# Shaping a nanobody against an acyl carrier protein

A serine at the start of a helix marks this site, the residue on which acyl carrier proteins typically bear their phosphopantetheine arm. The target is an acyl carrier protein from the PVC group of bacteria, and the binder is a nanobody. All structures and binding effects here are computed estimates, untested by experiment.

Target sequence: MATSEEVFEKVQETLVDALGVDDDEVTREATLIGDLGAESIDFLDIIFRLEKNFDIKIPRGELFPENLAAADSGFVEDGVVTDKGIAELRARMPHADVDSFADDPKVENIQELFTVDMICKFLESKVNG

Starting nanobody: QVQLQESGGGLVQAGGSLRLSCAASGSIDVISTMGWYRQAPGKQRELVAHSDRFGLTKYADSVKGRFTISRDNAKNTVYLQMNSLKPEDTAVYYCNAESYSRERGKQDYWGQGTQVTVSS

Predicted complex (target, then binder):
């Protein structure tokens, strides 16, 4: 069983290596894009590094779901995530703080769901389940 | 190894609309971002719009509110709806895709380009 602190330390190390950030920038509350400067392609590199560092497999779309804002899904209307979209986010991202996002569900704020804490919680579930 | 095929370009009068499509095929690794760039004669290629796998989009300021990007990940296809076209939008429009693999890292793919001409 990996402790929460052990998971965080490995995640922190992974993000330092993948993104070139300082370790004190990697807090649980930090967003990958807004705070740590991750670009969309970096998410794939992060996944592969996490697989290596935790000796696990992360199937496509499990950590970072695809098509969250698909145009013809009914999930987004006029730049706002619909109630149907919120329900889908909760289902696909059980470790993200969707409740806070839902208070102002602008589609551009979806990136705020990708936090260090969300990654840590996903990995705790994956390695301890 | 990825081939990008654009369609939908052409000649249109100012105020008109066009829809561009770009389909990716071939040996498809994980495609992270698909989007559109444009290049007018004598100018550098510039971003028009892109969409990542999450559906998050980015637009050039000059096209915000007029152009809409959308993406169908099941078909590896990206679309650009261009409304309220202006002569300044005249350019060759290029489809772009970024992919990633463990073996090769980041890889960029570009289409051949499709001409959009907006007459006054």

Residues are numbered sequentially along each chain, without an antibody scheme, making that target serine Ser40. Substitutions are always in the binder, and each variant is compared with the parent, the best design so far.

## 1. Positions 56 and 98

Leu56 in CDR2 grazes target Val107, and Glu98 in CDR3 grazes target Ile41. Where does a variant with phenylalanine in place of Leu56 and arginine in place of Glu98 land relative to the parent?

Prediction: Above it, so both substitutions carry forward. Phe56 packs against target Ile110 and Phe114, while Arg98 rests on target Ile41 and forms a salt bridge with target Glu39. Added hydrophobic contact and a complementary charge could each contribute.

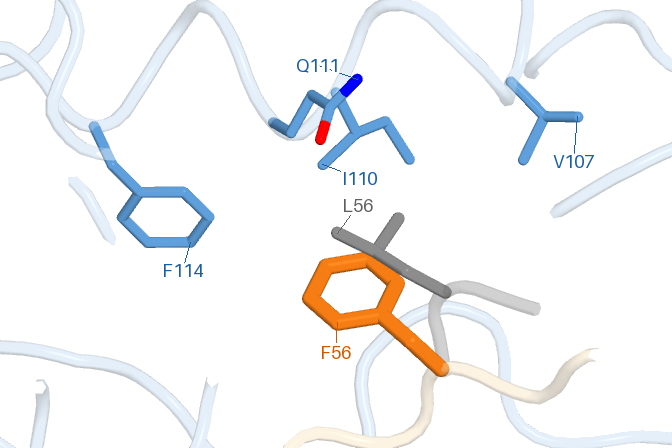
Phenylalanine in place of Leu56 near target Val107, Ile110 and Phe114, with the old side chain gray, the new one orange and target residues blue. These views use one predicted model apiece and draw its polar contacts as dashes; the discussion ignores those that don't recur across predictions.

## 2. Position 106

Lys106 in CDR3 lies against target Ile41 and pairs with target Asp42. How would binding shift with glutamine in its place?

Prediction: It would likely weaken sharply. No reliable pose emerges, perhaps because neutral glutamine cannot keep the salt bridge.

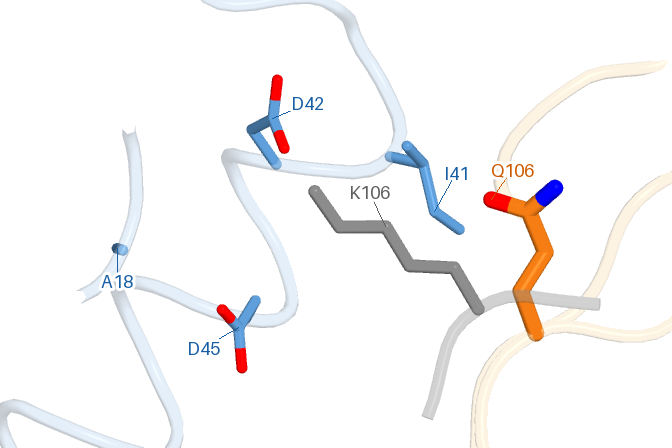
Glutamine in place of Lys106, with target Ile41, Asp42 and Asp45.

## 3. Position 30

Val30 in CDR1 packs against target Leu44. How does proline in its place alter recognition of the target?

Prediction: Recognition worsens greatly, and the binder's placement becomes uncertain. Proline restricts the backbone and may bend the loop away from this hydrophobic contact.

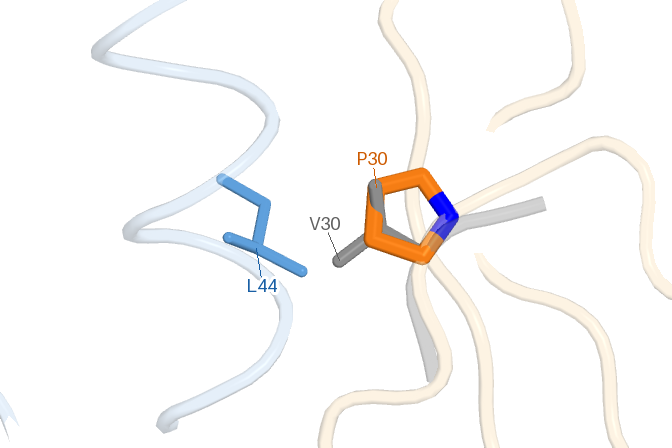
Proline in place of Val30, overlaid on the parent's pose beside target Leu44.

## 4. Positions 54 and 100

Phe54 in CDR2 contacts target Ser40, Phe43, Phe64 and Glu66. Tyr100 in CDR3 covers target Leu44, Asp45 and Phe48, hydrogen-bonding to Asp45. What is the expected effect of tyrosine in place of Phe54 and arginine in place of Tyr100?

Prediction: Binding is expected to diminish greatly, with no dependable pose. Both substitutions add polarity against partly hydrophobic surfaces, and either could be responsible.

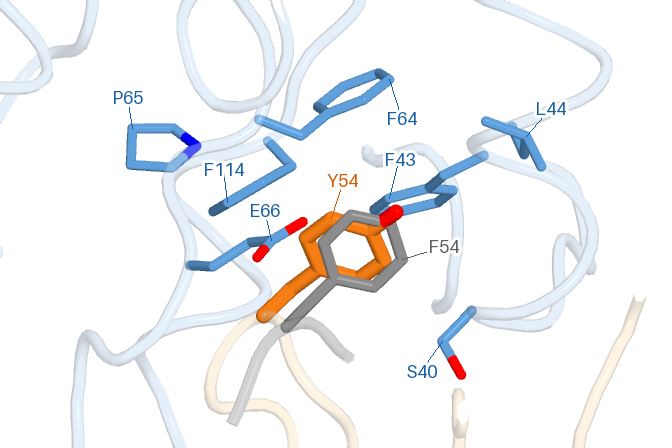
Tyrosine in place of Phe54, with target Ser40, Phe43, Phe64 and Glu66.

## 5. Position 102

Arg102 in CDR3 leans on target Phe48, near the like charge of target Lys57. What does leucine in its place do to the strength of the complex?

Prediction: It weakens the modelled complex, leaving the pose uncertain. The contacts do not explain this, since leucine removes a possible repulsion and could still pack against a ring.

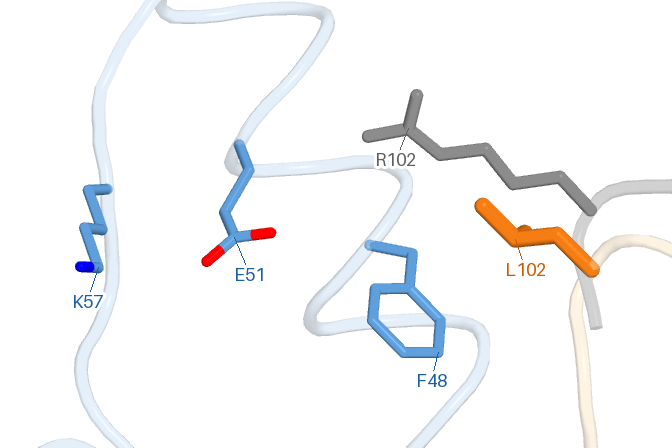
Leucine in place of Arg102, with target Phe48, Glu51 and Lys57.

## 6. Positions 32 and 100

Ser32 in CDR1 sits against target Ile41, and Tyr100 spans target Leu44, Asp45 and Phe48. Where does a variant with lysine in place of Ser32 and histidine in place of Tyr100 land?

Prediction: Far below the parent, without a trustworthy pose. Lysine may crowd a close contact, or the smaller, more polar histidine may cover the helix poorly.

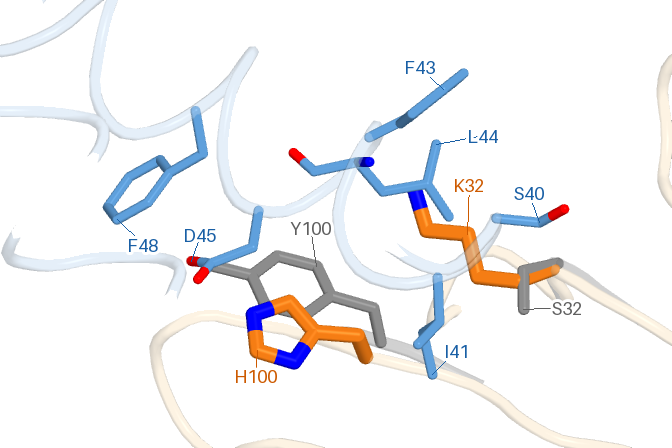
Lysine in place of Ser32 and histidine in place of Tyr100, overlaid on the parent's pose near target Ile41, Leu44 and Phe48.

## 7. Position 99

Ser99 in CDR3 only brushes target Ile41. How would binding shift with lysine in its place?

Prediction: It would probably weaken severely, and no convincing pose appears. So light a contact explains little, though a long, charged side chain might disturb the loop.

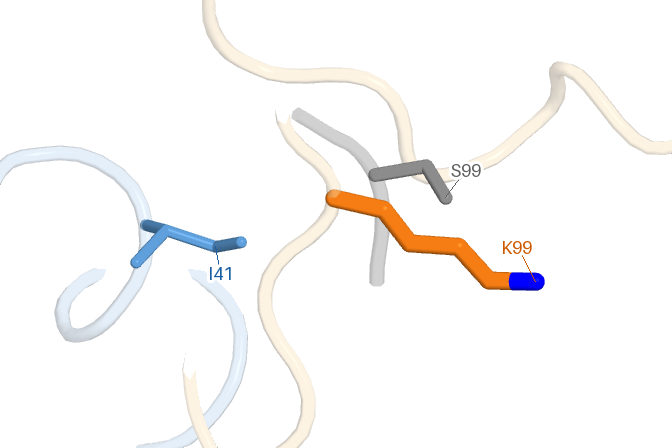
Lysine in place of Ser99, overlaid on the parent's pose beside target Ile41.

## 8. Position 100

Tyr100 lies across target Leu44 and Phe48 and hydrogen-bonds to target Asp45. How does arginine in its place, this time alone, alter recognition?

Prediction: Recognition worsens greatly, with no settled pose. Despite the acidic neighbour, this surface appears to favor a ring over a flexible positive side chain.

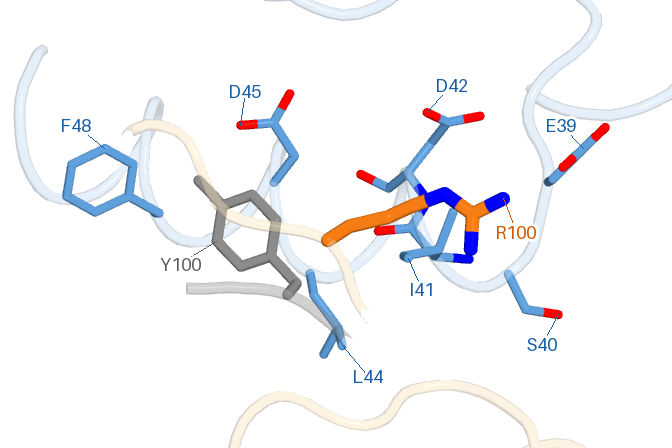
Arginine in place of Tyr100, overlaid on the parent's pose near target Leu44, Asp45 and Phe48.

## 9. Positions 100, 102 and 106

Tyr100 and Arg102 share target Phe48, while Lys106 pairs with target Asp42. What is the expected effect of phenylalanine in place of Tyr100, tyrosine in place of Arg102 and valine in place of Lys106?

Prediction: Binding is expected to fall steeply, and the pose is unresolved. Replacing Arg102 or Lys106 is already unfavorable alone, so this says little about Phe100.

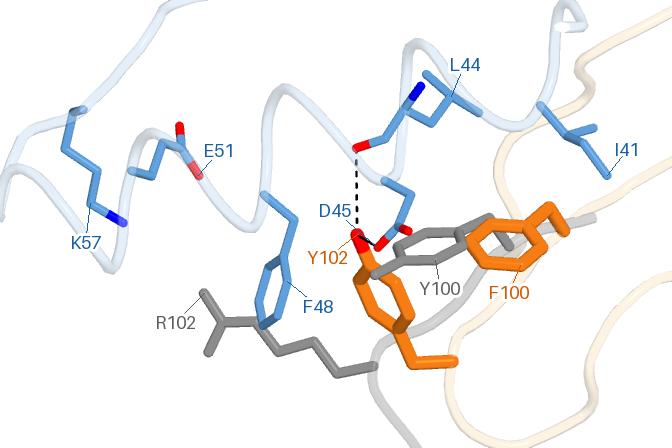
Phenylalanine in place of Tyr100 and tyrosine in place of Arg102, with target Leu44, Asp45, Phe48 and Glu51.

## 10. Positions 54, 55 and 56

In CDR2, Phe54 meets target Phe43 and Phe64, Gly55 skims target Asn67 and Leu68, and Phe56 meets target Ile110 and Phe114. What do valine in place of Phe54, tyrosine in place of Gly55 and serine in place of Phe56 do to the complex?

Prediction: They weaken it greatly in the model, which finds no firm pose. Losing two rings may strip away packing, and losing glycine may strain the turn.

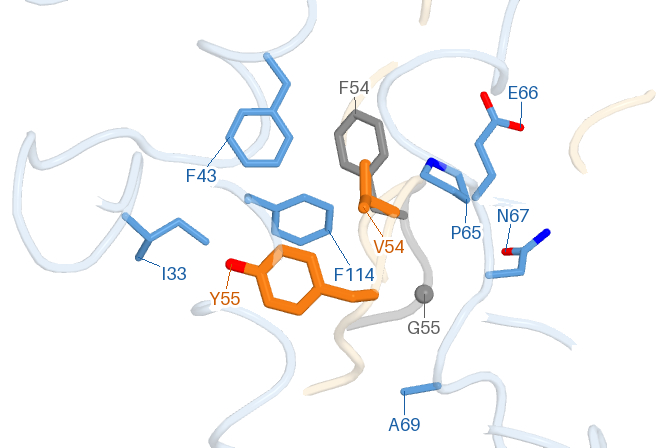
Valine in place of Phe54 and tyrosine in place of Gly55, with target Phe43, Asn67 and Phe114.

## 11. Positions 52, 56 and 99

Asp52 in CDR2 hydrogen-bonds to target Ser40, Phe56 contacts target Ile110 and Phe114, and Ser99 grazes target Ile41. Where does a variant with asparagine in place of Asp52, leucine in place of Phe56 and arginine in place of Ser99 land?

Prediction: Far below the parent, with its placement in doubt. Arg99 echoes the unfavorable Lys99, but an altered hydrogen bond or the lost ring could also matter.

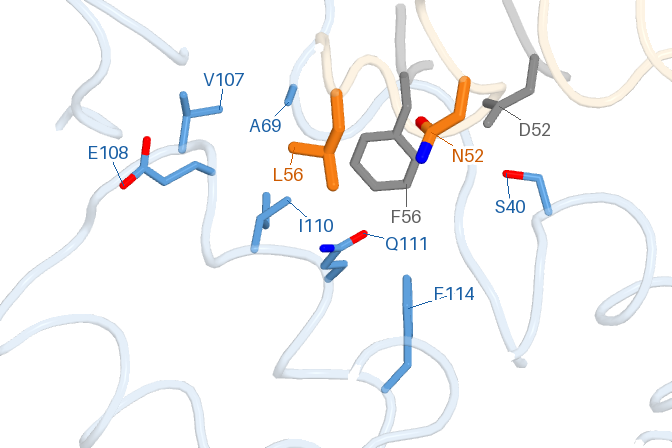
Asparagine in place of Asp52 and leucine in place of Phe56, with target Ser40, Ile110 and Phe114.

## 12. Positions 53, 54 and 99

Arg53 in CDR2 touches target Leu44 and forms a salt bridge with target Glu66, close to positive target Arg60. Phe54 meets target Phe43 and Phe64, and Ser99 brushes target Ile41. How would binding shift with proline in place of Arg53, isoleucine in place of Phe54 and aspartate in place of Ser99?

Prediction: It would likely weaken. Pro53 keeps a backbone hydrogen bond to target Asn67 but loses Leu44 and the salt bridge. Ile54 contacts target Phe43, Phe64 and Phe114, and Asp99 remains peripheral. No single cause can be separated.

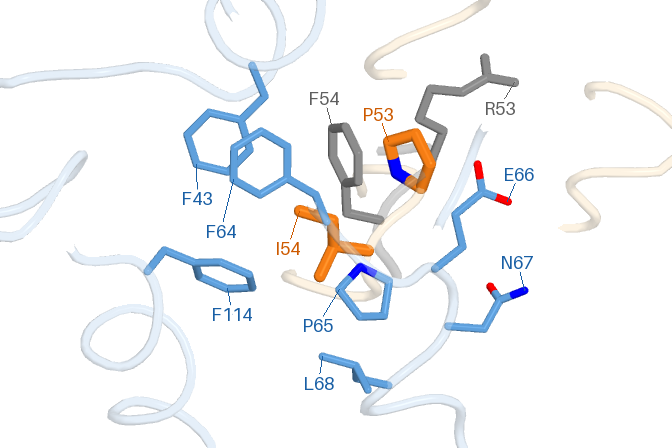
Proline in place of Arg53 and isoleucine in place of Phe54, with target Phe43, Phe64, Glu66 and Asn67.

## 13. Positions 32 and 102

Ser32 rests on target Ile41, and Arg102 on target Phe48. How do arginine in place of Ser32 and tyrosine in place of Arg102 alter recognition?

Prediction: Recognition worsens greatly, and no credible pose results. Crowding at position 32 is plausible, as is the cost of replacing Arg102.

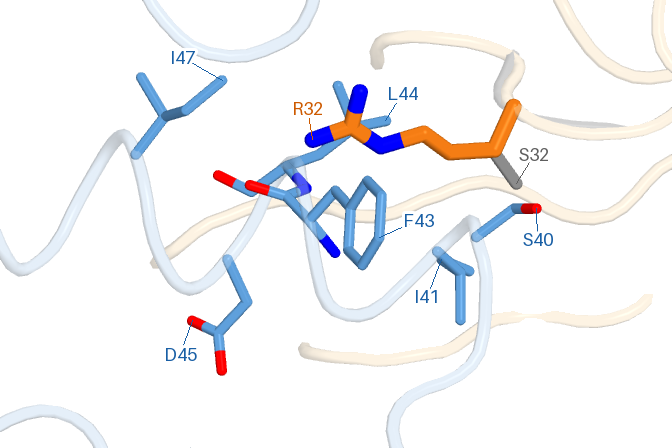
Arginine in place of Ser32, overlaid on the parent's pose near target Ser40, Ile41 and Leu44.

## 14. Positions 54 and 98

Phe54 nestles by target Phe43 and Phe64, while Arg98 pairs with target Glu39. What is the expected effect of tyrosine in place of Phe54 and phenylalanine in place of Arg98?

Prediction: Binding is expected to diminish, and the pose is doubtful. The added hydroxyl may fit poorly, or the missing salt bridge may be responsible.

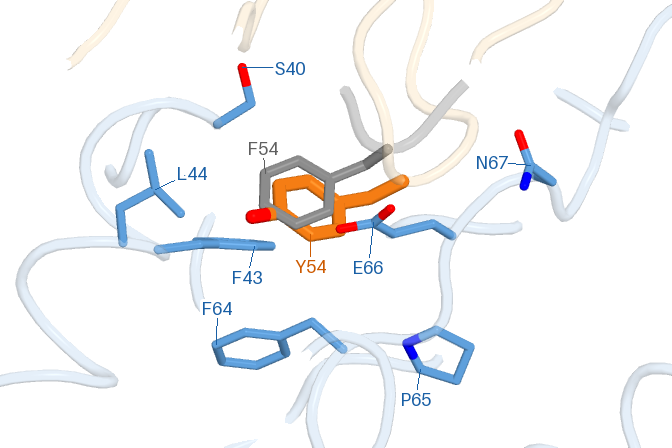
Tyrosine in place of Phe54, with target Phe43, Phe64 and Pro65.

## 15. Position 53

Arg53 touches target Leu44 and sits between the opposing charges of target Glu66 and Arg60. What does methionine in its place do to the strength of the complex?

Prediction: It greatly strengthens the modelled complex, and this variant becomes the parent. Met53 gives up the salt bridge but keeps target Leu44 and the backbone bond to target Asn67. Binder Phe54 gains a backbone hydrogen bond to target Ala69 and takes over from Phe56 against target Phe114. Methionine probably relieves repulsion from Arg60 while preserving packing that proline lacks.

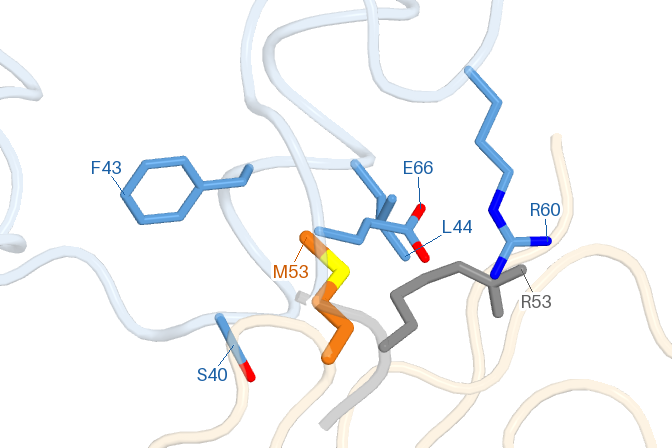
Methionine in place of Arg53, with target Leu44, Arg60 and Glu66.

## 16. Positions 32, 56 and 100

Ser32 now contacts target Ser40 and Ile41, Phe56 contacts target Ala69, Ile110 and Gln111, and Tyr100 hydrogen-bonds to target Asp45. Where does a variant with alanine in place of Ser32, valine in place of Phe56 and phenylalanine in place of Tyr100 land?

Prediction: Far below the parent. Phe100 keeps its packing without the hydrogen bond, but Val56 reaches only target Gln111, and several binder residues, including Ala32, lose contact with target Ser40. The shrunken side chain at 56 is a plausible cause.

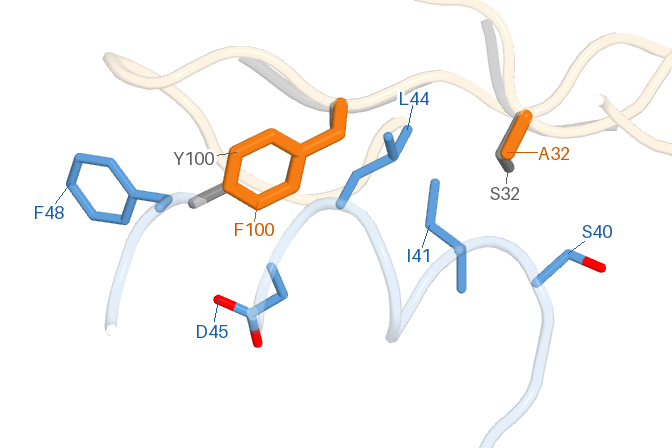
Alanine in place of Ser32 and phenylalanine in place of Tyr100, with target Ser40, Ile41, Asp45 and Phe48.

## 17. Positions 32, 99 and 100

Ser32 meets target Ser40 and Ile41, Ser99 grazes target Ile41, and Tyr100 covers target Leu44, Asp45 and Phe48. How would binding shift with alanine in place of both Ser32 and Ser99, and phenylalanine in place of Tyr100?

Prediction: It would probably strengthen, and all three substitutions carry forward. Each keeps its predecessor's packing, though Phe100 cannot hydrogen-bond to Asp45. Binder Asp52 takes over from Thr33 in hydrogen-bonding to target Ser40. Shedding hydroxyls may make burial easier. The contrast with the previous variant points to keeping Phe56, adding Ala99, or both.

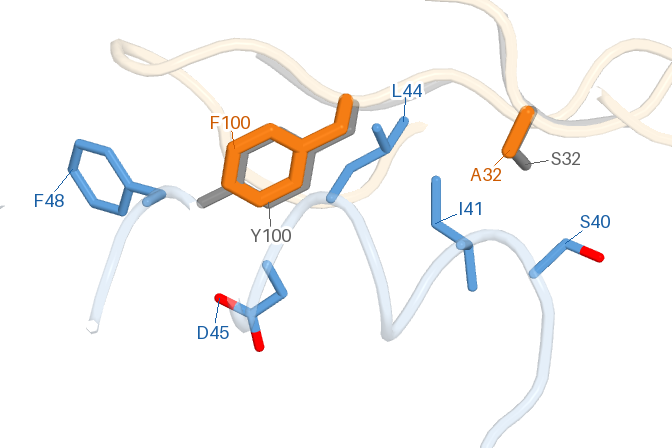
Alanine in place of Ser32 and phenylalanine in place of Tyr100, with target Ser40, Ile41, Leu44 and Phe48.

## 18. Position 100

Phe100 lies across target Leu44, Asp45 and Phe48. How does glycine in its place alter recognition?

Prediction: Recognition worsens greatly. Gly100 only skims target Ile41, Leu44 and Phe48, which suggests that the ring's packing is this position's main contribution.

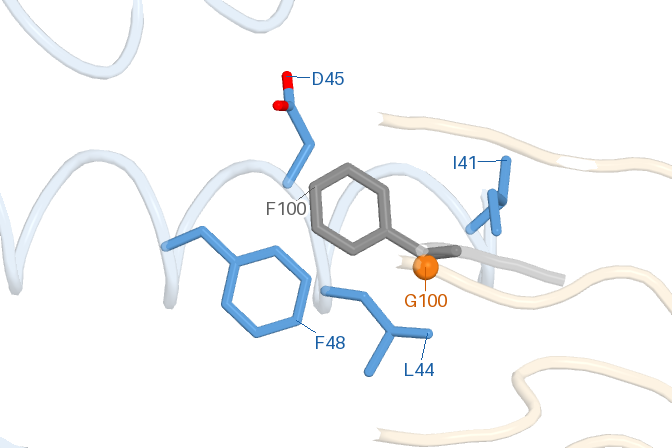
Glycine in place of Phe100, with target Ile41, Leu44, Asp45 and Phe48.

## The resulting design

Variant 17 is the best overall, with a confidently modelled interface and predicted binding far better than the start. It carries Ala32, Met53, Phe56, Arg98, Ala99 and Phe100.

Final nanobody: QVQLQESGGGLVQAGGSLRLSCAASGSIDVIATMGWYRQAPGKQRELVAHSDMFGFTKYADSVKGRFTISRDNAKNTVYLQMNSLKPEDTAVYYCNARAFSRERGKQDYWGQGTQVTVSS

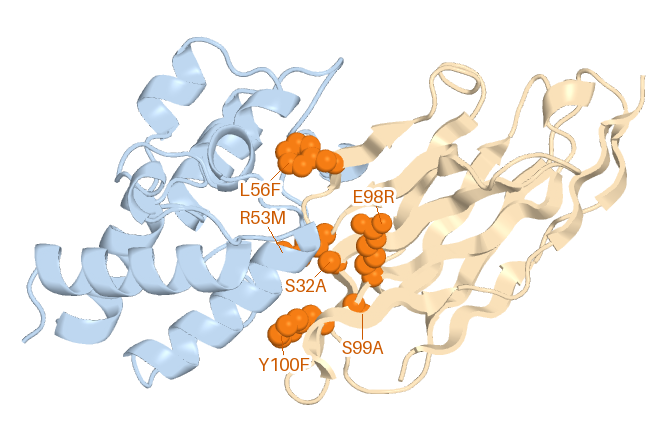
The final complex, with the target pale blue, the binder pale orange and side chains that differ from the start as orange spheres.

## What this target wants

The predictions favor hydrophobic cover for the target helix bearing Ile41, Leu44 and Phe48, supplied by an aromatic ring at binder position 100, valine at 30 and methionine at 53. In the favored design, binder Phe54 packs against target Phe43, Phe64 and Phe114, and Phe56 reaches target Ile110. The CDR2 backbone hydrogen-bonds to target Asn67, Leu68 and Ala69, and binder Asp52 to target Ser40.

Positive charge is favored where it finds an acidic partner: binder Arg98 with target Glu39, Arg102 with target Glu51 and Lys106 with target Asp42. Binder positions 32 and 99 seem best kept small and neutral.

The predictions argue against proline at 30, arginine or glycine at 100, lysine at 99, replacing Arg102 or Lys106 with neutral residues, and a positive charge at 53 beside target Arg60. On the weaker evidence of combined substitutions, they also disfavor long side chains at 32 and replacing either CDR2 phenylalanine.